Minibinder variants against a Methylococcales plasmid stabilization system protein

A leucine on a lysine-rich helix marked the binding site on the target, a plasmid stabilization system protein from Methylococcales. The site also took in a neighboring strand and a further helical stretch of mixed charge. The binder was a helical miniprotein of 94 residues. All structures and binding outcomes described here came from computational prediction, and none was measured.

Target sequence: MYRVIYRKTAAKALLKMPHRAAEQFKEAFEQMAINDEDGLDIKKLEGREGFRLRIGGYRAIYLKLNDVLIIEVLKVGSRGDIYK

Starting binder sequence: MSLGSKERKEYLKKLEKLKKEKRKPLMKQLDEVAEDVIKEKGLKSKEQFRKLKDIKDIFVKTYIGPDESEKVVHMSKEDFRKLALEFIEEAISQ

The two are predicted to dock like this:
Amino acid sequence: MYRVIYRKTAAKALLKMPHRAAEQFKEAFEQMAINDEDGLDIKKLEGREGFRLRIGGYRAIYLKLNDVLIIEVLKVGSRGDIYK
Amino acid sequence: MSLGSKERKEYLKKLEKLKKEKRKPLMKQLDEVAEDVIKEKGLKSKEQFRKLKDIKDIFVKTYIGPDESEKVVHMSKEDFRKLALEFIEEAISQ
Repeated sequence: MYRVIYRKTAAKALLKMPHRAAEQFKEAFEQMAINDEDGLDIKKLEGREGFRLRIGGYRAIYLKLNDVLIIEVLKVGSRGDIYK
Repeated sequence: MSLGSKERKEYLKKLEKLKKEKRKPLMKQLDEVAEDVIKEKGLKSKEQFRKLKDIKDIFVKTYIGPDESEKVVHMSKEDFRKLALEFIEEAISQ
């Protein structure tokens, strides 16, 4: 079972987005934490460590650190903002 | 503070141990701040309480996590409560 943690920038983005969208990300990461990725729109990032989770118009960039059982959410934002 | 991949993994392991020792008092302080906000702002609705619960969870995952946890566990009670209050008030106002 993984622990989910947020970088400060990801936390701020989750607090600024609509509550329902933030709730969907929270639920998705909790699902990932028990090794269940069913129905989640996940892609491995090219050229860097980590993964992108897409929910609606929003994306989260995260690391899955298997040796310490941590999911670390680095960034959350809209498609245009996530790469800035 | 930026750490290399190996150093980050070692930092995370040390942090897990420290959080296990300090988590209960920090959670109690956070809950007390949240109760103060409920009283001060007159929060009453089920949706307001759910939002506050989600804000508390995000706070825990942010500041009890690797990047900030060492700072938080060494804060005075007053400084921790100020941090939690500012975080909650900012989030509620959005």

Each mutant made one change to the binder and was compared with the best design so far. K9L replaced a lysine in the binder's first helix that had no consistent contact with the target. The mutant was predicted to bind more weakly, and the starting design stayed. No reliable pose emerged for it, and the contacts did not explain the loss.

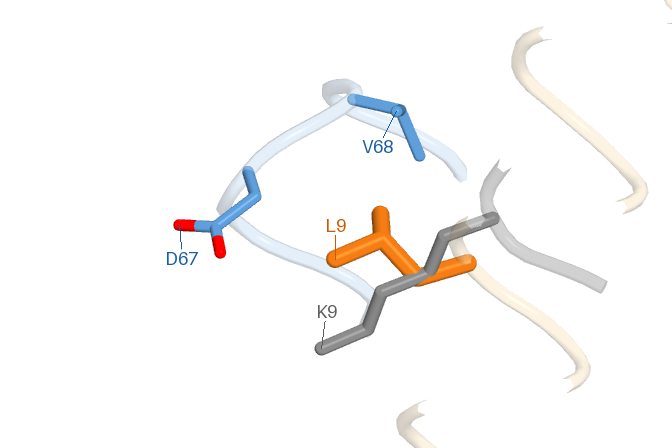
K9L, with the old side chain in gray, the new one in orange, and target D67 and V68 in blue. Each close-up shows one of several predicted models, with close polar atoms joined by dashes; a bond that most other predictions lack is treated as absent in the text.

D54F changed an aspartate in the binder's second helix that hydrogen-bonded to target H19 and formed a salt bridge with target K26, but lay near the like charge of target E23. It was predicted to improve binding greatly and was carried forward. The phenylalanine packed against target L15, H19, A22, E23 and K26, while binder K61 came near the like charge of target K26. The ring probably relieved the repulsion from E23 and covered a patch that, despite its charged tips, offered plenty of nonpolar side-chain surface.

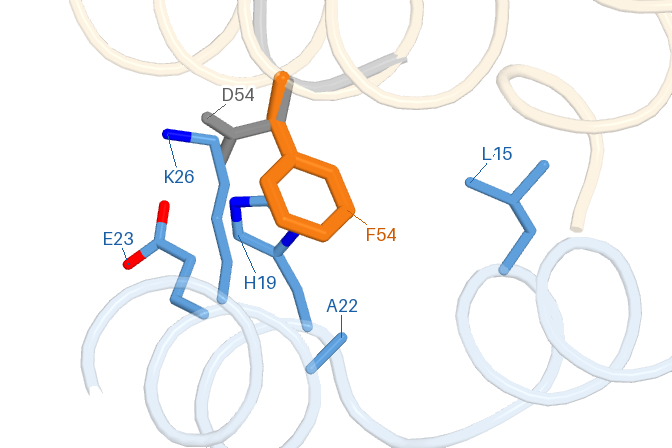
D54F with target L15, H19, A22, E23 and K26.

P66M replaced a loop proline that rested against I5 on the target strand. Predicted binding was far weaker, so the proline stayed. The methionine found no lasting contact, and binder A91 lost target L15, although binder F87 gained target K12 and binder K61 moved away from target K26. A long side chain may have fitted this loop poorly and disturbed how the binder sat.

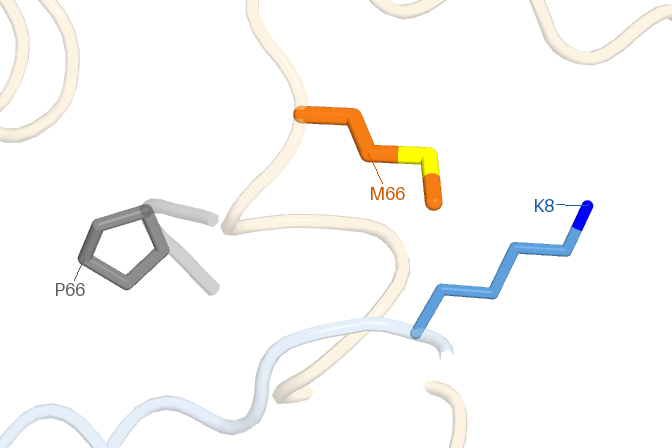
P66M with target K8, the old binder overlaid on the new pose.

A91K put a lysine in the binder's fourth helix, where alanine had packed against target L15. This was predicted to impair binding severely and was dropped. The mutant could not be placed on the target with confidence. A long, positive side chain was probably ill suited to a close approach to a leucine with lysines around it.

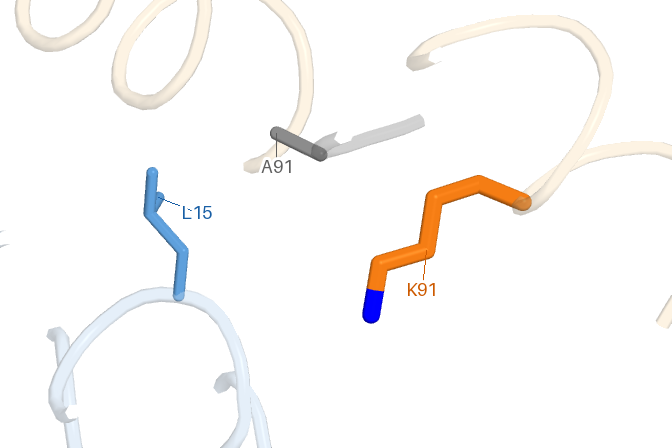
A91K with target L15, overlaid on the earlier design's pose.

G65D added a side chain at the end of the second helix, where glycine had only grazed target I5. The mutant was predicted to bind more tightly and became the best design so far. The aspartate lightly touched target R3 and I5, and the binder shifted on the target. Attraction to the arginine may have helped, though such slight contacts and a changed pose left the cause uncertain.

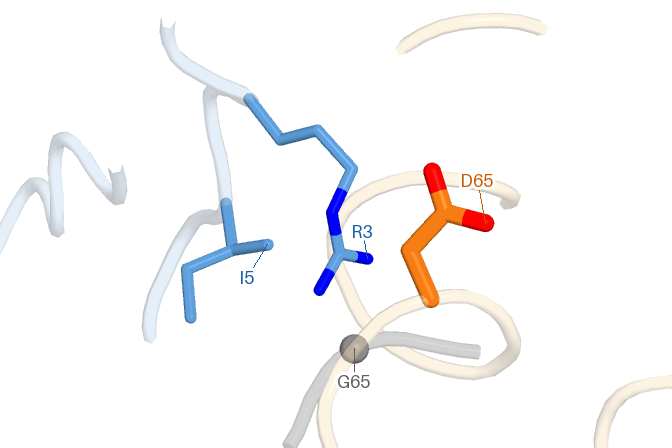
G65D with target R3 and I5.

F54R exchanged the ring lying against target L15, H19, A22, E23 and K26 for an arginine. The change was predicted to weaken binding greatly, and F54 was retained. No dependable pose was found. With both aspartate and arginine faring worse than phenylalanine, this patch appeared to prefer a nonpolar ring to a charge of either sign.

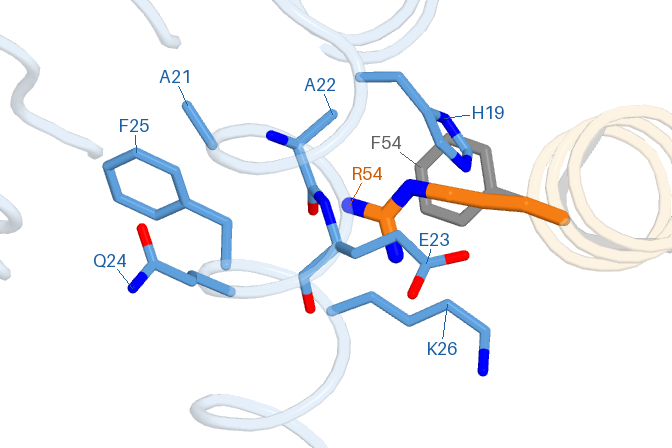
F54R with target H19 and A21 through K26, overlaid on the earlier design's pose.

A91G removed the methyl group with which the binder's alanine met target L15. It was predicted to improve binding and was kept alongside D54F/G65D. The glycine hardly reached L15, and binder F54 lost its contact with that leucine, but binder F87 gained packing against target A11 and K12, and binder E90 against K12. Glycine usually costs a helix some stability, yet here it may have let the fourth helix settle closer to the target. A shortage of room would also account for the result with lysine.

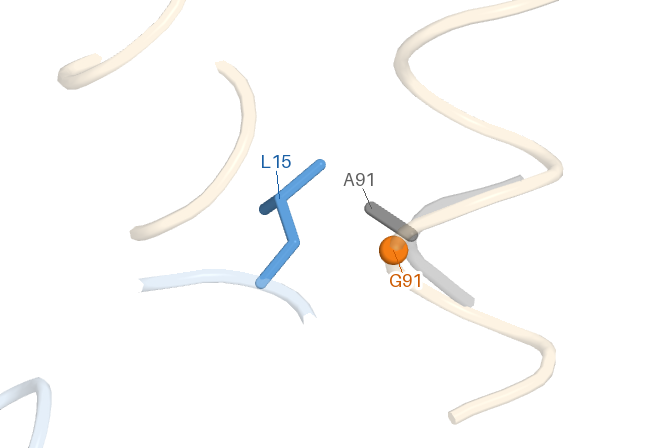
A91G with target L15.

R50E reversed the charge of a second-helix arginine that formed a salt bridge with target E23. Predicted binding was about the same, and the change was not adopted. The glutamate made no regular contact with the target. The bridge seemed to contribute little, as is common for ion pairs open to water.

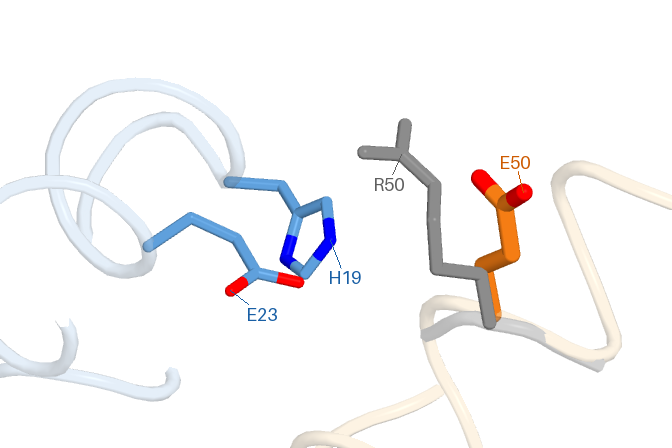
R50E with target H19 and E23.

R50K swapped the same arginine, paired with target E23, for a shorter positive residue. This was predicted to make little difference to binding, so arginine remained. The lysine only brushed E23, which again suggested that a close ion pair was dispensable here.

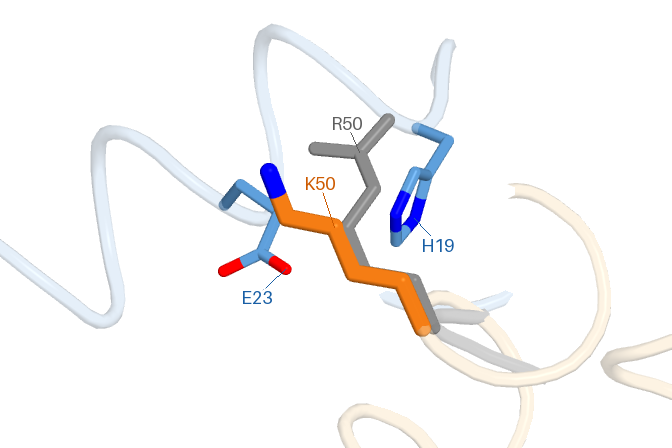
R50K with target H19 and E23.

Y63F took the hydroxyl off a second-helix tyrosine that lay against target K8. The mutant was predicted to bind about as tightly as the best design so far and was not kept. Phenylalanine packed against K8 as well, so the ring probably supplied the contact with little help from the hydroxyl.

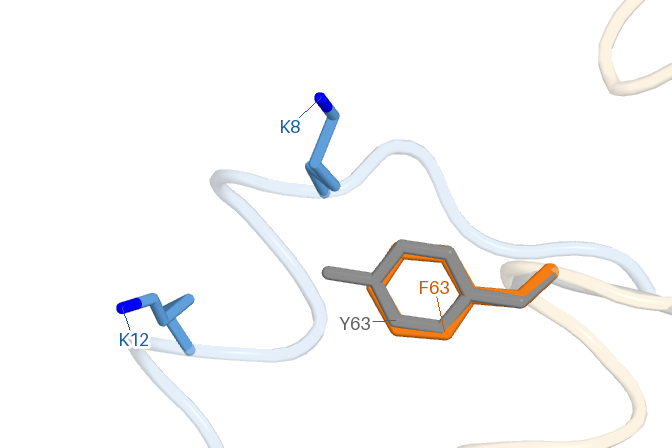
Y63F with target K8 and K12.

P66I placed a branched side chain in the loop where proline contacted target I5. It was predicted to impair binding sharply and was set aside. The isoleucine made no stable contact, binder F87 and E90 both lost their packing against target K12, and the salt bridge from E90 to K12 disappeared. As with methionine, bulk in this loop seemed to alter the fit as far away as the fourth helix.

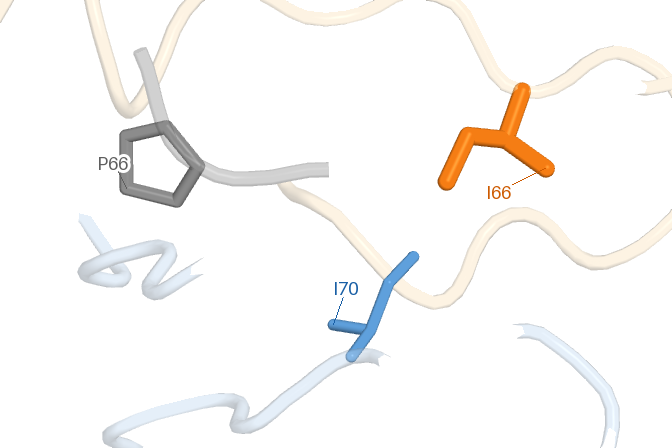
P66I with target I70, the old binder overlaid on the new pose.

K46E reversed a charge early in the second helix, at a lysine with no sustained target contact. Binding was predicted to be essentially unchanged, and the lysine stayed. The glutamate did not engage the target either, and the position was probably too remote for its charge to matter.

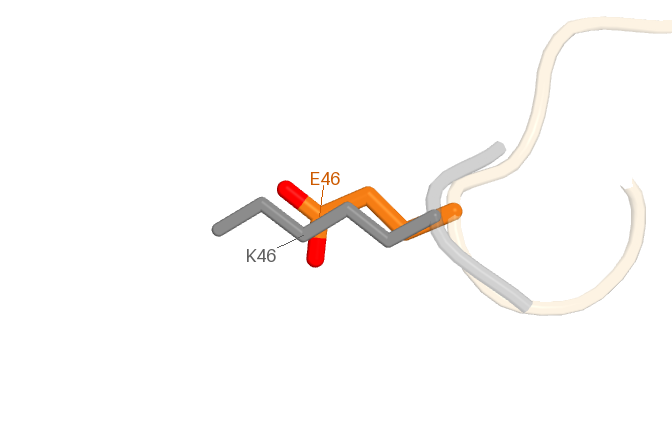
K46E, with no target residue near enough to be drawn.

D65Y replaced the aspartate at the end of the second helix, which by then made a backbone hydrogen bond with target R3. The mutant was predicted to bind far more weakly and was discarded. Its position on the target was uncertain. Since glycine and aspartate had both been accommodated, the large ring may have crowded the approach to the target strand, besides removing a negative charge near R3.

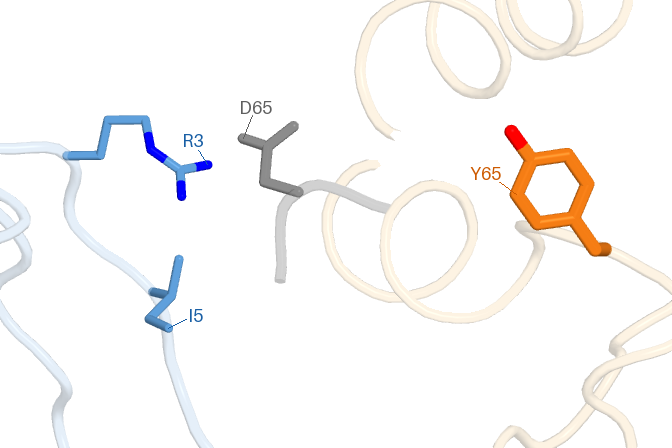
D65Y with target R3 and I5, overlaid on the earlier design's pose.

R50S put a small polar residue in place of the arginine bridged to target E23. It was predicted neither to improve nor to impair binding appreciably, and was not taken forward. The serine made only glancing contact with E23. Negative, positive and neutral replacements had all behaved alike, so the interface apparently depended little on this side chain.

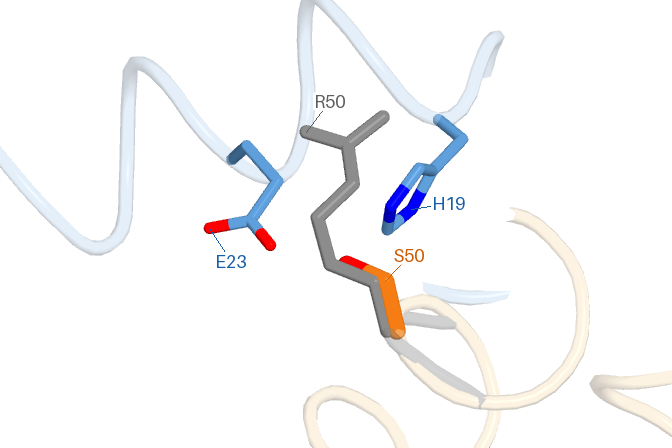
R50S with target H19 and E23.

F87D introduced an acid in the fourth helix, where phenylalanine packed against target A11, K12 and L15. Predicted binding fell steeply, and F87 was retained. The mutant had no trustworthy pose. Although target lysines were close by, a short carboxylate probably could not replace the ring's nonpolar packing, and would have been costly to bury against alanine and leucine.

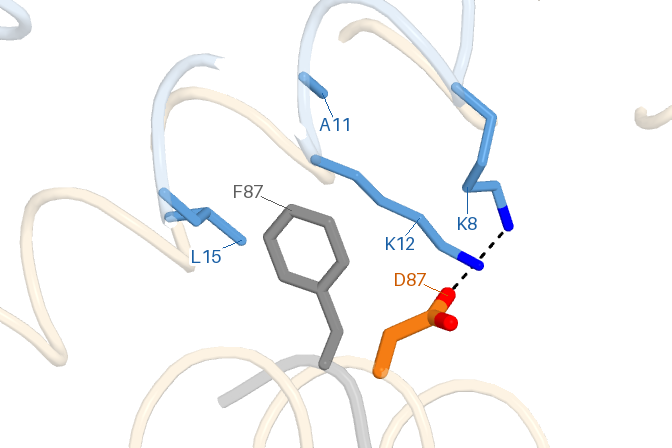
F87D with target K8, A11, K12 and L15.

I58K changed a second-helix isoleucine seated against target Y6 and A11. The mutant was predicted to bind much more weakly, so isoleucine stayed. No well-defined complex was obtained. The likely reason was that lysine brought a charge into the nonpolar middle of the interface.

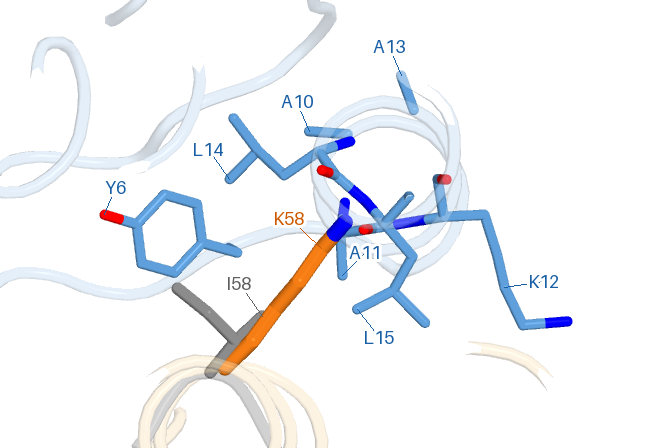
I58K with target Y6 and A10 through L15, overlaid on the earlier design's pose.

E90S shortened a fourth-helix glutamate that packed against target K12 and L15 and formed a salt bridge with K12. This was predicted to impair binding heavily and was not kept. The binder could no longer be confidently positioned. Serine presumably lacked both the reach and the charge for these contacts, though this mutant could not show which mattered more.

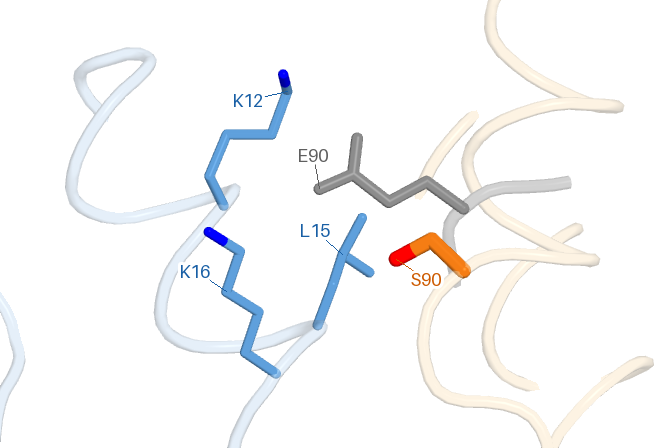
E90S with target K12, L15 and K16, overlaid on the earlier design's pose.

P66G removed the proline ring that lay against target I5. The mutant was predicted to bind more tightly and became the best design so far. Glycine scarcely touched I5, but binder E68 gained packing against target K8, while binder D67 came near the like charge of target E72. Given the results with methionine and isoleucine, the loop probably benefited more from a compact residue that let it turn than from nonpolar contact with I5.

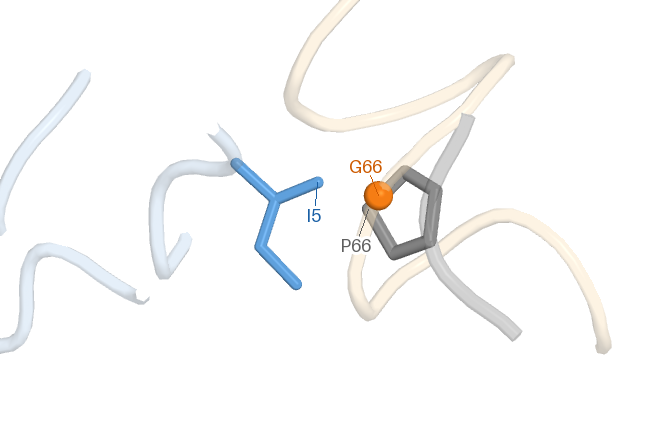
P66G with target I5.

The best design overall carried D54F/G65D/P66G/A91G. It was predicted to bind far more tightly than the starting design, and its interface was modelled with confidence.

Final binder sequence: MSLGSKERKEYLKKLEKLKKEKRKPLMKQLDEVAEDVIKEKGLKSKEQFRKLKFIKDIFVKTYIDGDESEKVVHMSKEDFRKLALEFIEEGISQ

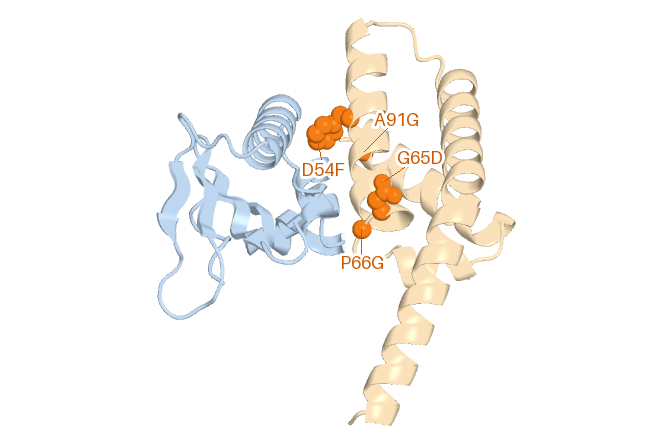
The whole final complex, with the target in pale blue, the binder in pale orange and the side chains changed by D54F/G65D/P66G/A91G as orange spheres.

For this target, the predictions favored nonpolar side chains against the helical face: an aromatic ring at binder position 54 over target H19, A22, E23 and K26, isoleucine at 58 against target Y6 and A11, and phenylalanine at 87 against target A11, K12 and L15. They also favored glutamate at 90, which both packed and paired with target K12. At 63, either tyrosine or phenylalanine served against target K8. Binder K61 added a backbone-to-backbone hydrogen bond with target Y6 and a salt bridge with target E30, though no mutant tested it.

Around these contacts, the predictions favored small residues, with glycine at binder positions 66 and 91 and aspartate at 65, and were indifferent to charge at 46 and 50. They argued against charged residues at 54, 58 and 87, against serine at 90, and against large side chains at 65, 66 and 91.